# Mutating an antibody against ribosomal protein uS15

The target is small ribosomal subunit protein uS15 from an unclassified Elusimicrobiota bacterium.

Target sequence: MAITKEAKKTIIDEYRANPKDSGSSAVQIAILTRQIENLANHFKAASKDYASRQGLLKMVSRRKQLLNYLKKSSPERYQQIIQKLDLRK

Starting antibody Fv, numbered sequentially along each chain: VH: QVQLVESGGGVVQPGRSLRLSCAASGFTFEFAHMHWVRQTTGKGLEWVAIIDYDGDEKYYADSVKGRLTISRDNSKNTLYLQMNSLRVEDTALYYCARNAQGLVTRRDALDIWGQGTMVTVSS VL: DIQMTQSPSTLSASVGDRVTITCRASQSISSHLAWYQQKPGKAPNLLIYKASTLQSGVPSRFSGSGSGTEFTLTISSLQPDDFATYYCQQYEDLSTFGQGTRVEIK

Co-folded model of the target and the binder:
Amino acid sequence: MAITKEAKKTIIDEYRANPKDSGSSAVQIAILTRQIENLANHFKAASKDYASRQGLLKMVSRRKQLLNYLKKSSPERYQQIIQKLDLRK
Amino acid sequence: QVQLVESGGGVVQPGRSLRLSCAASGFTFEFAHMHWVRQTTGKGLEWVAIIDYDGDEKYYADSVKGRLTISRDNSKNTLYLQMNSLRVEDTALYYCARNAQGLVTRRDALDIWGQGTMVTVSS
Amino acid sequence: DIQMTQSPSTLSASVGDRVTITCRASQSISSHLAWYQQKPGKAPNLLIYKASTLQSGVPSRFSGSGSGTEFTLTISSLQPDDFATYYCQQYEDLSTFGQGTRVEIK
């Protein structure tokens, strides 16, 4: 289940580091988190949807990769994002 | 139906080893972070360990670090607990449990539990 | 390590009573708290997560409240089926359980 253009813009505005930032690691992590939540709800209802299963695993893997990158490149930003998105270990 | 079934418990002497298994069915096992929790009449429920959905990250209670190892085999829908250097204090009913919110978050409550397998460590 | 303290350890109540169980954390756990019911010989059963969200299939007489360090589980009108032990669990930093509260029906 895709997020709306309006929801995506709201996420970009909330998580951008500066007015020109629309694709940074933090912004991508926030968008992926919303997409994972939406798809998890869809999968709950449609457990035999193999295409959605693979999509969900792919998004979770990509979010993990971006979080690892952000942890190394900007630890302060990483802490802020995991707290704001409720992703702490 | 969603089900977790533990096995491998038994009576062992201190210092020995034991391997517990937890067979999962009725849900997509690779979409769950899995836990071990143990229970005694004296201490009640005690969390033991967590392993994430793909086995990449593992965390342990301080009381079991270095002695107990959590692992999983997603091709067999099975969770494991390798228990080494067992102590009398490890005597408990061991449960496996599934996180409630799937892949959304690792920090989570536990919505599905097995019935447990008993481990008794005595001389 | 975050310590969880439940009170009371045991309570006796009659069918129809309002029952309240309290759980206190040694430091803030935000709303990362769950409540479980356990009957003798059975595994724990999740009642509430995120401090106040009722798990699917749990009767509406159960409710949870609180945030930070103090949390309550309330049963608005105790039923015979509610005779059990109740545990709280923090999941803010790894996980720890309270010591349990045994509810006895008078």

None of these antibodies has been made or assayed, and every structure and outcome is a computed prediction.

## 1. VH Phe31 and Thr105

Q: What happens with histidine in place of VH Phe31 and aspartate in place of VH Thr105?

A: Phe31, in CDR-H1, rests against the target's Phe43, Arg53, Leu56 and Leu57, while Thr105, in CDR-H3, grazes its Asp86. Predicted binding is essentially unchanged, and the starting design stays. His31 keeps contact with Arg53 and Leu57, perhaps enough for a smaller ring to get by. Asp105 finds no steady partner.

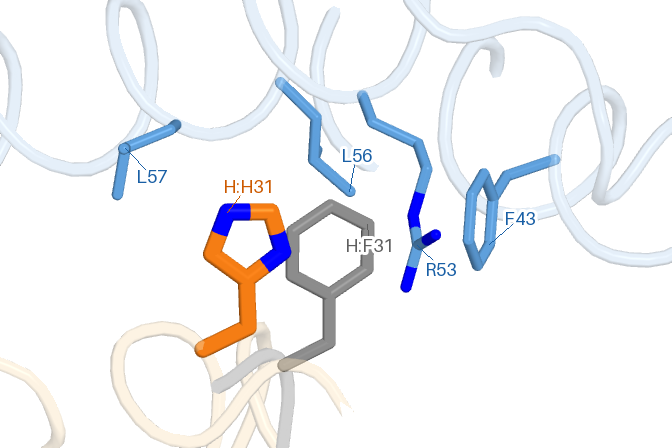
Histidine in place of VH Phe31 near the target's Phe43, Arg53, Leu56 and Leu57, with the old side chain gray, the new one orange and target residues blue. Dashes in these pictures mark polar contacts in a single prediction; the text follows the consensus of the predictions, so the two can differ.

## 2. VH Ala100

Q: What does arginine in place of VH Ala100 do?

A: This CDR-H3 alanine has no lasting contact with the target. The variant scores about the same and is set aside. Arginine finds no partner either, although VH Glu30 gains a salt bridge to the target's Arg53.

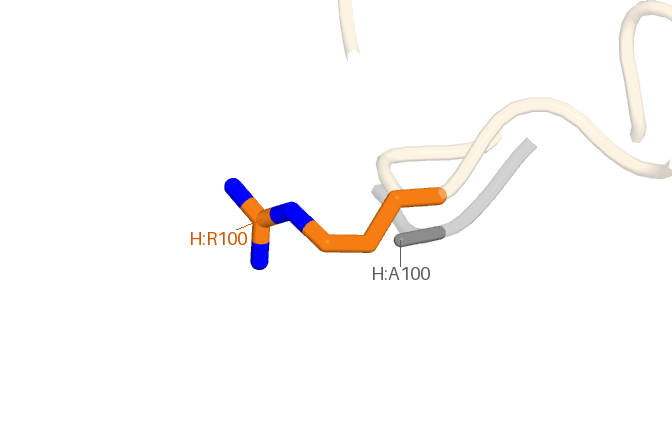
Arginine in place of VH Ala100, with no target residue near enough to draw.

## 3. VH Tyr59

Q: How does phenylalanine fare in place of VH Tyr59?

A: The CDR-H2 tyrosine lies against the target's terminal Lys89 and hydrogen-bonds to it. Predicted binding holds level, so the mutation is not kept. Without the hydroxyl, the ring loses steady contact, which suggests this interaction is worth little.

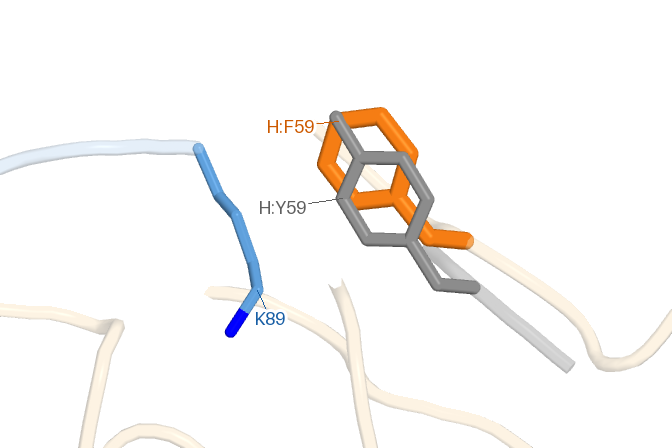
Phenylalanine in place of VH Tyr59, with the target's Lys89.

## 4. VL Leu94

Q: What about isoleucine in place of VL Leu94?

A: Leu94, in CDR-L3, only brushes the target's Lys89. The variant is neither a better nor a poorer predicted binder, and is dropped. Ile94 makes no steady contact, so the shape of this peripheral side chain probably matters little.

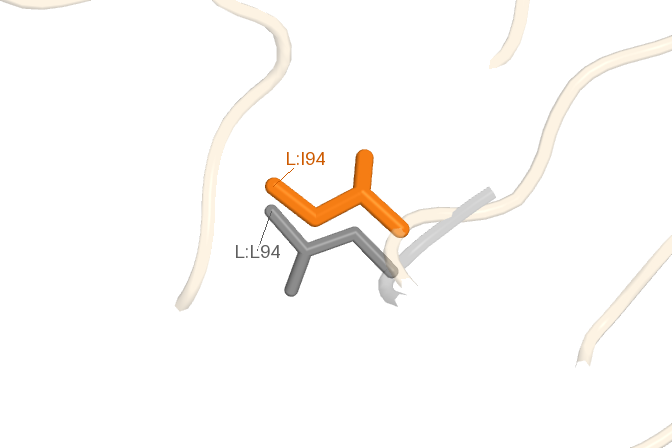
Isoleucine in place of VL Leu94, with no target residue in drawing range.

## 5. VH Val104

Q: What follows from leucine in place of VH Val104?

A: This CDR-H3 valine leans on the target's Glu37. Predicted binding is about the same, and valine stays. Leucine keeps that contact and adds a hydrogen bond from its backbone to the target's Arg63. Nearby, VH Arg106 gains a hydrogen bond to the target's backbone and VH Arg107 loses one, so the changes may cancel.

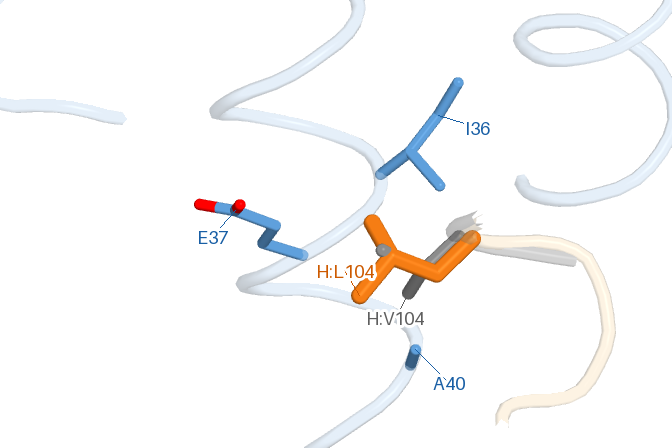
Leucine in place of VH Val104, beside the target's Ile36, Glu37 and Ala40.

## 6. VH Glu30

Q: What is the effect of alanine in place of VH Glu30?

A: The CDR-H1 glutamate just skims the target's Leu57. The score shows no real change, and the starting design stands. Alanine has no steady contact, but there was apparently little to lose.

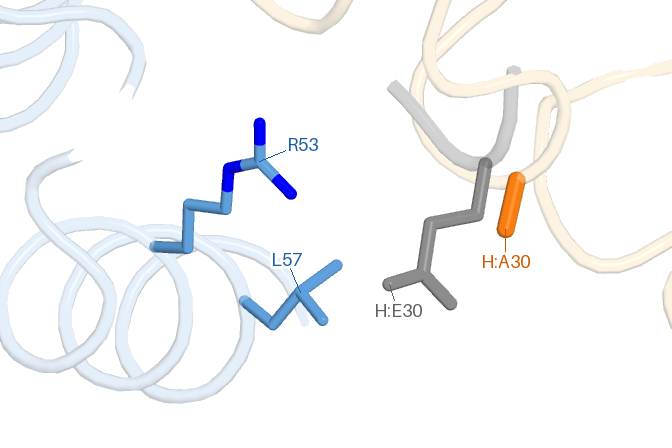
Alanine in place of VH Glu30, near the target's Arg53 and Leu57.

## 7. VH Tyr53 and VL Glu92

Q: What happens with isoleucine in place of VH Tyr53 and proline in place of VL Glu92?

A: Tyr53, in CDR-H2, covers the target's Leu57 and Val60, and Glu92, in CDR-L3, forms a salt bridge with its Arg88. Predicted binding is weaker, and the pair is rejected. The model cannot place this antibody reliably, so its contacts are unknown. Losing the ring, losing the charge or constraining the loop with proline could each be responsible.

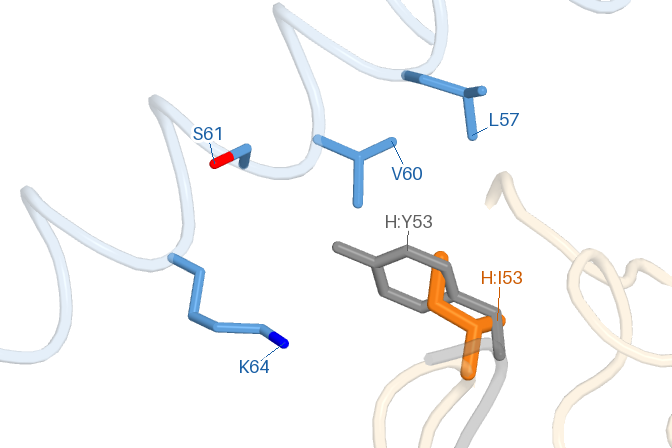
Isoleucine in place of VH Tyr53, with the target's Leu57, Val60, Ser61 and Lys64.

## 8. VH Thr105

Q: How does arginine fare in place of VH Thr105?

A: Threonine makes only glancing contact with the target's Asp86. The mutation is predicted to stabilize the complex, and this becomes the best design so far. Arg105 forms salt bridges with the target's Glu37 and Asp86 and hydrogen-bonds to the backbone of Leu85 and Asp86, while VH Asp52 loses its salt bridge to the target's Lys64. A long, positive side chain probably suits this acidic patch, which the short aspartate of variant 1 never engaged.

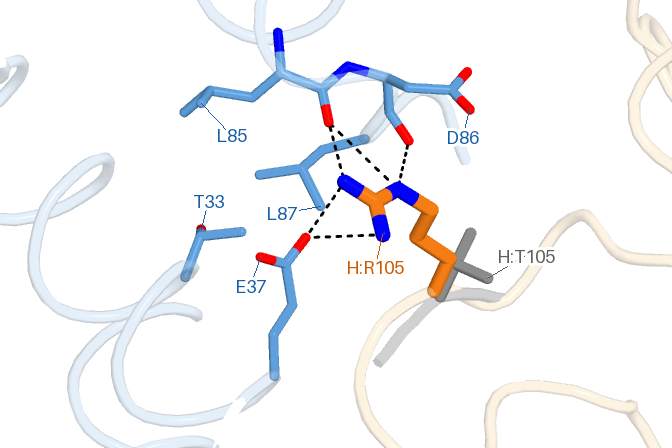
Arginine in place of VH Thr105, among the target's Glu37, Leu85, Asp86 and Leu87.

## 9. VH Leu103

Q: What does glutamate in place of VH Leu103 do?

A: This CDR-H3 leucine sits against the target's Leu56 and Val60, and its backbone hydrogen-bonds to Arg63. Predicted binding is reduced, so leucine stays. Glutamate keeps the Val60 contact and the hydrogen bond but loses Leu56. The likely cost is pressing a charge, which prefers water, against a hydrophobic surface.

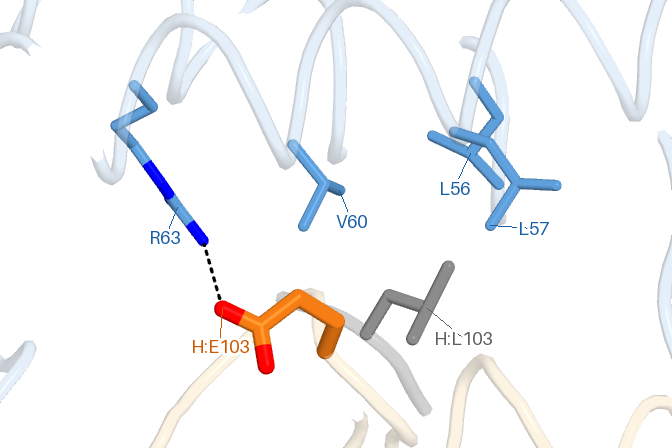
Glutamate in place of VH Leu103, facing the target's Leu56, Leu57, Val60 and Arg63.

## 10. VH Gly102

Q: What about leucine in place of VH Gly102?

A: This CDR-H3 glycine has no side chain and no steady target contact. The variant is a better predicted binder and takes over as the best design so far. Leu102 nestles against the target's Ala40, Phe43 and Lys44, probably burying nonpolar surface that glycine left open. CDR-H1 joins in, with VH Phe27 meeting the target's Lys44 and Ala45 and VH Thr28 bonding backbone to backbone with Phe43. VH Tyr53, meanwhile, loses its hold on the target's Leu57 and Val60.

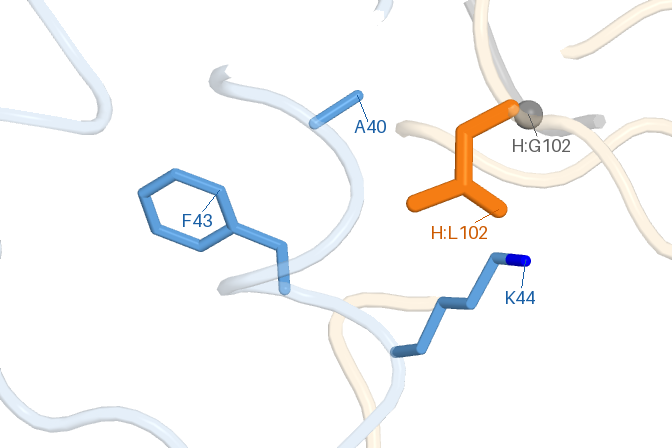
Leucine in place of VH Gly102, with the target's Ala40, Phe43 and Lys44.

## 11. VH Leu102

Q: What follows from asparagine in place of VH Leu102?

A: The leucine touches the target's Ala40, Phe43 and Lys44. Predicted binding is much weaker, and the variant is discarded. Asn102 has no steady contact, and VH Gly26 and Phe27 lose their grip on the target's Lys44 to Ala46 stretch. Asparagine is close to leucine in size but polar, which suggests the site needs hydrophobic character as well as bulk.

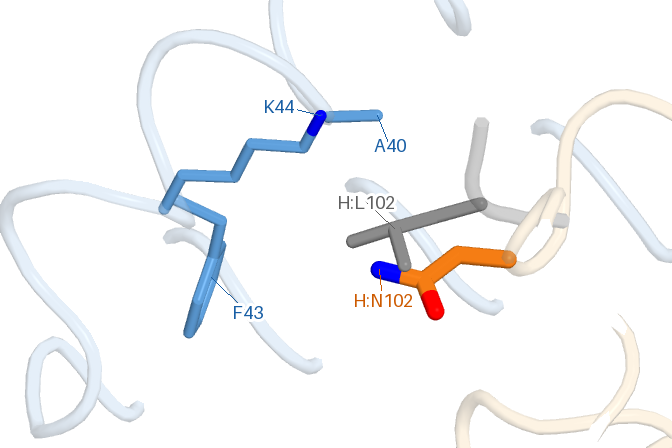
Asparagine in place of VH Leu102, with the target's Ala40, Phe43 and Lys44.

## 12. VH Phe31 and Tyr59

Q: What happens with serine in place of VH Phe31 and phenylalanine in place of VH Tyr59?

A: Phe31 contacts the target's Phe43, Arg53, Leu56 and Leu57, and Tyr59 rests on its Lys89. The pair is predicted to destabilize the complex greatly and is rejected. Ser31 merely grazes Leu57, whereas Phe59 still reaches Lys89. Since Phe59 alone made little difference in variant 3, the missing ring at 31 is the likelier cause. Histidine, tolerated in variant 1, still offered a ring.

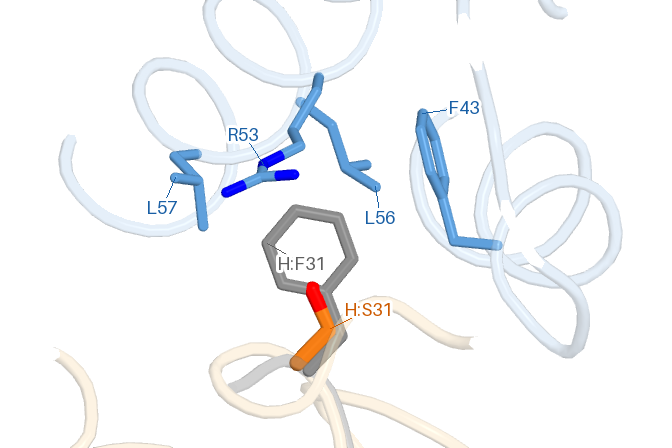
Serine in place of VH Phe31, near the target's Phe43, Arg53, Leu56 and Leu57.

## 13. VH Ala100

Q: What is the effect of lysine in place of VH Ala100?

A: In the best design so far, the alanine's backbone hydrogen-bonds to the target's Lys44. Predicted binding is about unchanged, and lysine is not adopted. The bond survives, as it needs no particular side chain. The new positive charge lies near that of Lys44 without an evident penalty.

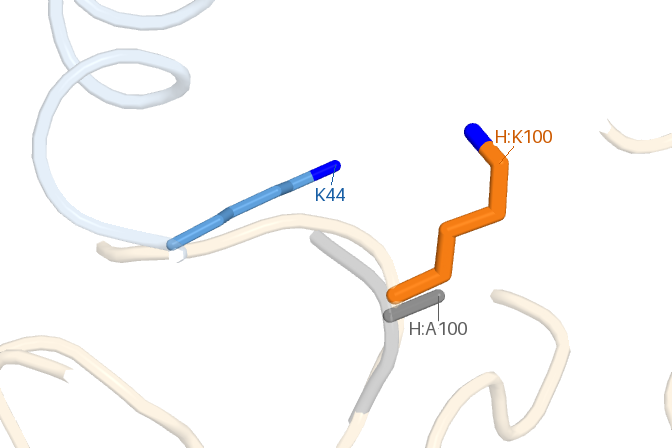
Lysine in place of VH Ala100, beside the target's Lys44.

## 14. VH Arg105 and VL His32

Q: How do lysine in place of VH Arg105 and asparagine in place of VL His32 fare?

A: Arg105 forms a salt bridge with the target's Glu37, touches Leu87 and hydrogen-bonds to the backbone of Leu85 and Asp86. His32, in CDR-L1, hydrogen-bonds to the target's Asp86. The score comes out about level, so neither mutation is kept. Lys105 only rests against Asp86, and Asn32 has no steady partner. The contacts don't explain why so much can be lost so cheaply, though a long, positive side chain at 105 may suffice.

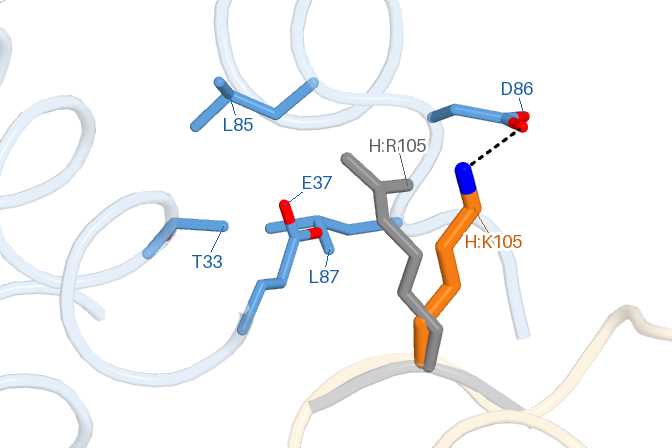
Lysine in place of VH Arg105, among the target's Glu37, Leu85, Asp86 and Leu87.

## 15. VH Leu102

Q: What does valine in place of VH Leu102 do?

A: Leucine spans the target's Ala40, Phe43 and Lys44. The variant is inferior by the score, though less so than the asparagine variant, and leucine remains. Val102 reaches only Ala40, and VH Phe27 loses the target's Lys44. Valine is hydrophobic but seems too short to cover the site.

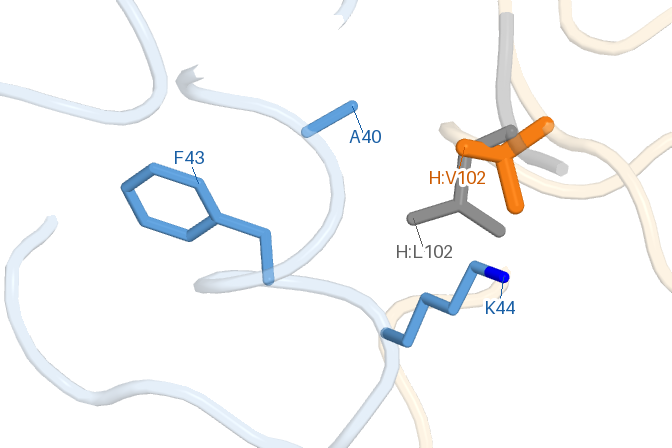
Valine in place of VH Leu102, with the target's Ala40, Phe43 and Lys44.

## 16. VH Tyr59

Q: What about phenylalanine in place of VH Tyr59, alone on the best design so far?

A: Here tyrosine lies against the target's Lys89 without a hydrogen bond. Predicted binding stays about the same, and tyrosine is retained. Phe59 loses the contact at no clear cost. This points more firmly to Ser31 as the trouble in variant 12, which was built on the same design.

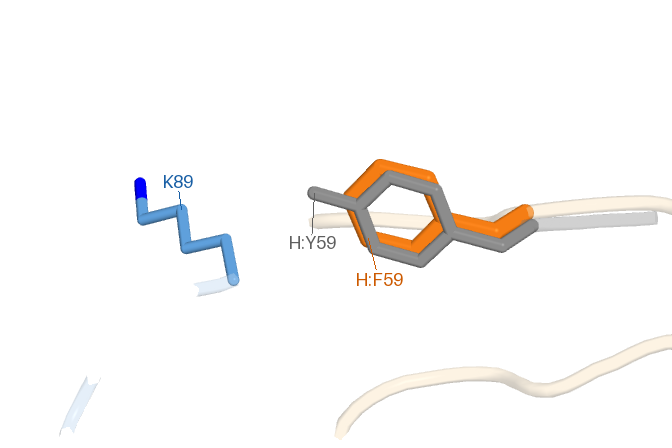
Phenylalanine in place of VH Tyr59, with the target's Lys89.

## 17. VH Gly26

Q: What follows from tryptophan in place of VH Gly26?

A: This CDR-H1 glycine bonds backbone to backbone with the target's Ala46. Predicted binding is effectively unchanged, so glycine stays. Trp26 keeps the bond and adds no contact, suggesting that the backbone does the work here.

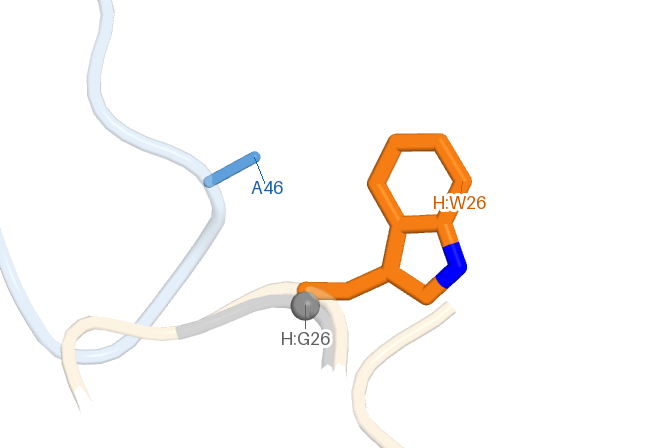
Tryptophan in place of VH Gly26, next to the target's Ala46.

## 18. VH Ala100 and Gln101

Q: What happens with arginine in place of VH Ala100 and isoleucine in place of VH Gln101?

A: The backbone of Ala100 hydrogen-bonds to the target's Lys44, and Gln101, its CDR-H3 neighbor, brushes Glu37. Predicted binding is improved, and both mutations are kept. Arg100 preserves the bond despite the like charge nearby, and Ile101 settles against Glu37. VH Arg105 gains a salt bridge to the target's Asp86 while easing off Glu37, and the VH Val104 backbone bonds to Arg63. Positive residues at 100 did little by themselves, so Ile101 may matter more, but no variant tests it alone.

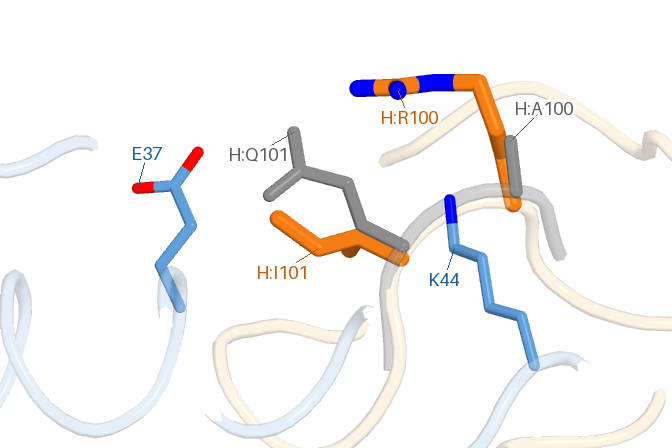
Arginine in place of VH Ala100 and isoleucine in place of VH Gln101, with the target's Glu37 and Lys44.

## The best design

Variant 18 is the best overall and a far better predicted binder than the start. It carries VH Arg100, Ile101, Leu102 and Arg105, all in CDR-H3.

Final sequence: VH: QVQLVESGGGVVQPGRSLRLSCAASGFTFEFAHMHWVRQTTGKGLEWVAIIDYDGDEKYYADSVKGRLTISRDNSKNTLYLQMNSLRVEDTALYYCARNRILLVRRRDALDIWGQGTMVTVSS VL: DIQMTQSPSTLSASVGDRVTITCRASQSISSHLAWYQQKPGKAPNLLIYKASTLQSGVPSRFSGSGSGTEFTLTISSLQPDDFATYYCQQYEDLSTFGQGTRVEIK

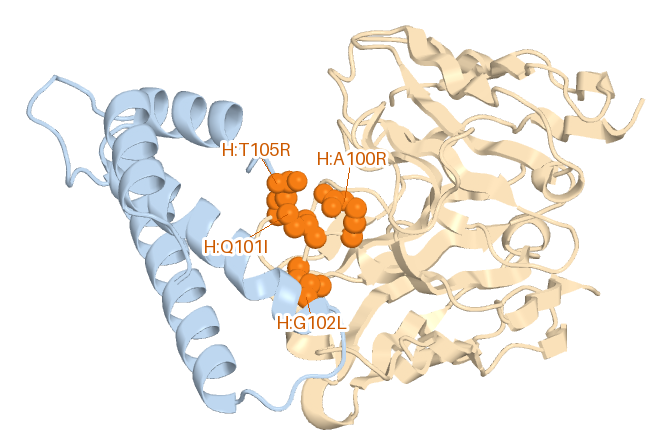
The whole final complex, with the target pale blue, the antibody pale orange and side chains that differ from the start as orange spheres.

## What uS15 wants from a binder

The predictions favor hydrophobic cover for the target's helices. VH 102 does best with leucine, nonpolar and long enough to span the target's Ala40, Phe43 and Lys44. VH 103 favors leucine against the target's Leu56 and Val60, and VH 31 appears to need a ring near its Arg53 and Leu57.

Beside that surface, they favor a long, positive side chain at VH 105, facing the target's Glu37 and Asp86. Ile101 and Arg100 are supported as a pair. The mutations tried at VH 26, 30, 59 and 104 and VL 94 make little difference.

The predictions argue against a polar or short residue at VH 102, an acid at VH 103 and, probably, a small polar residue at VH 31. They also disfavor combining isoleucine at VH 53 with proline at VL 92.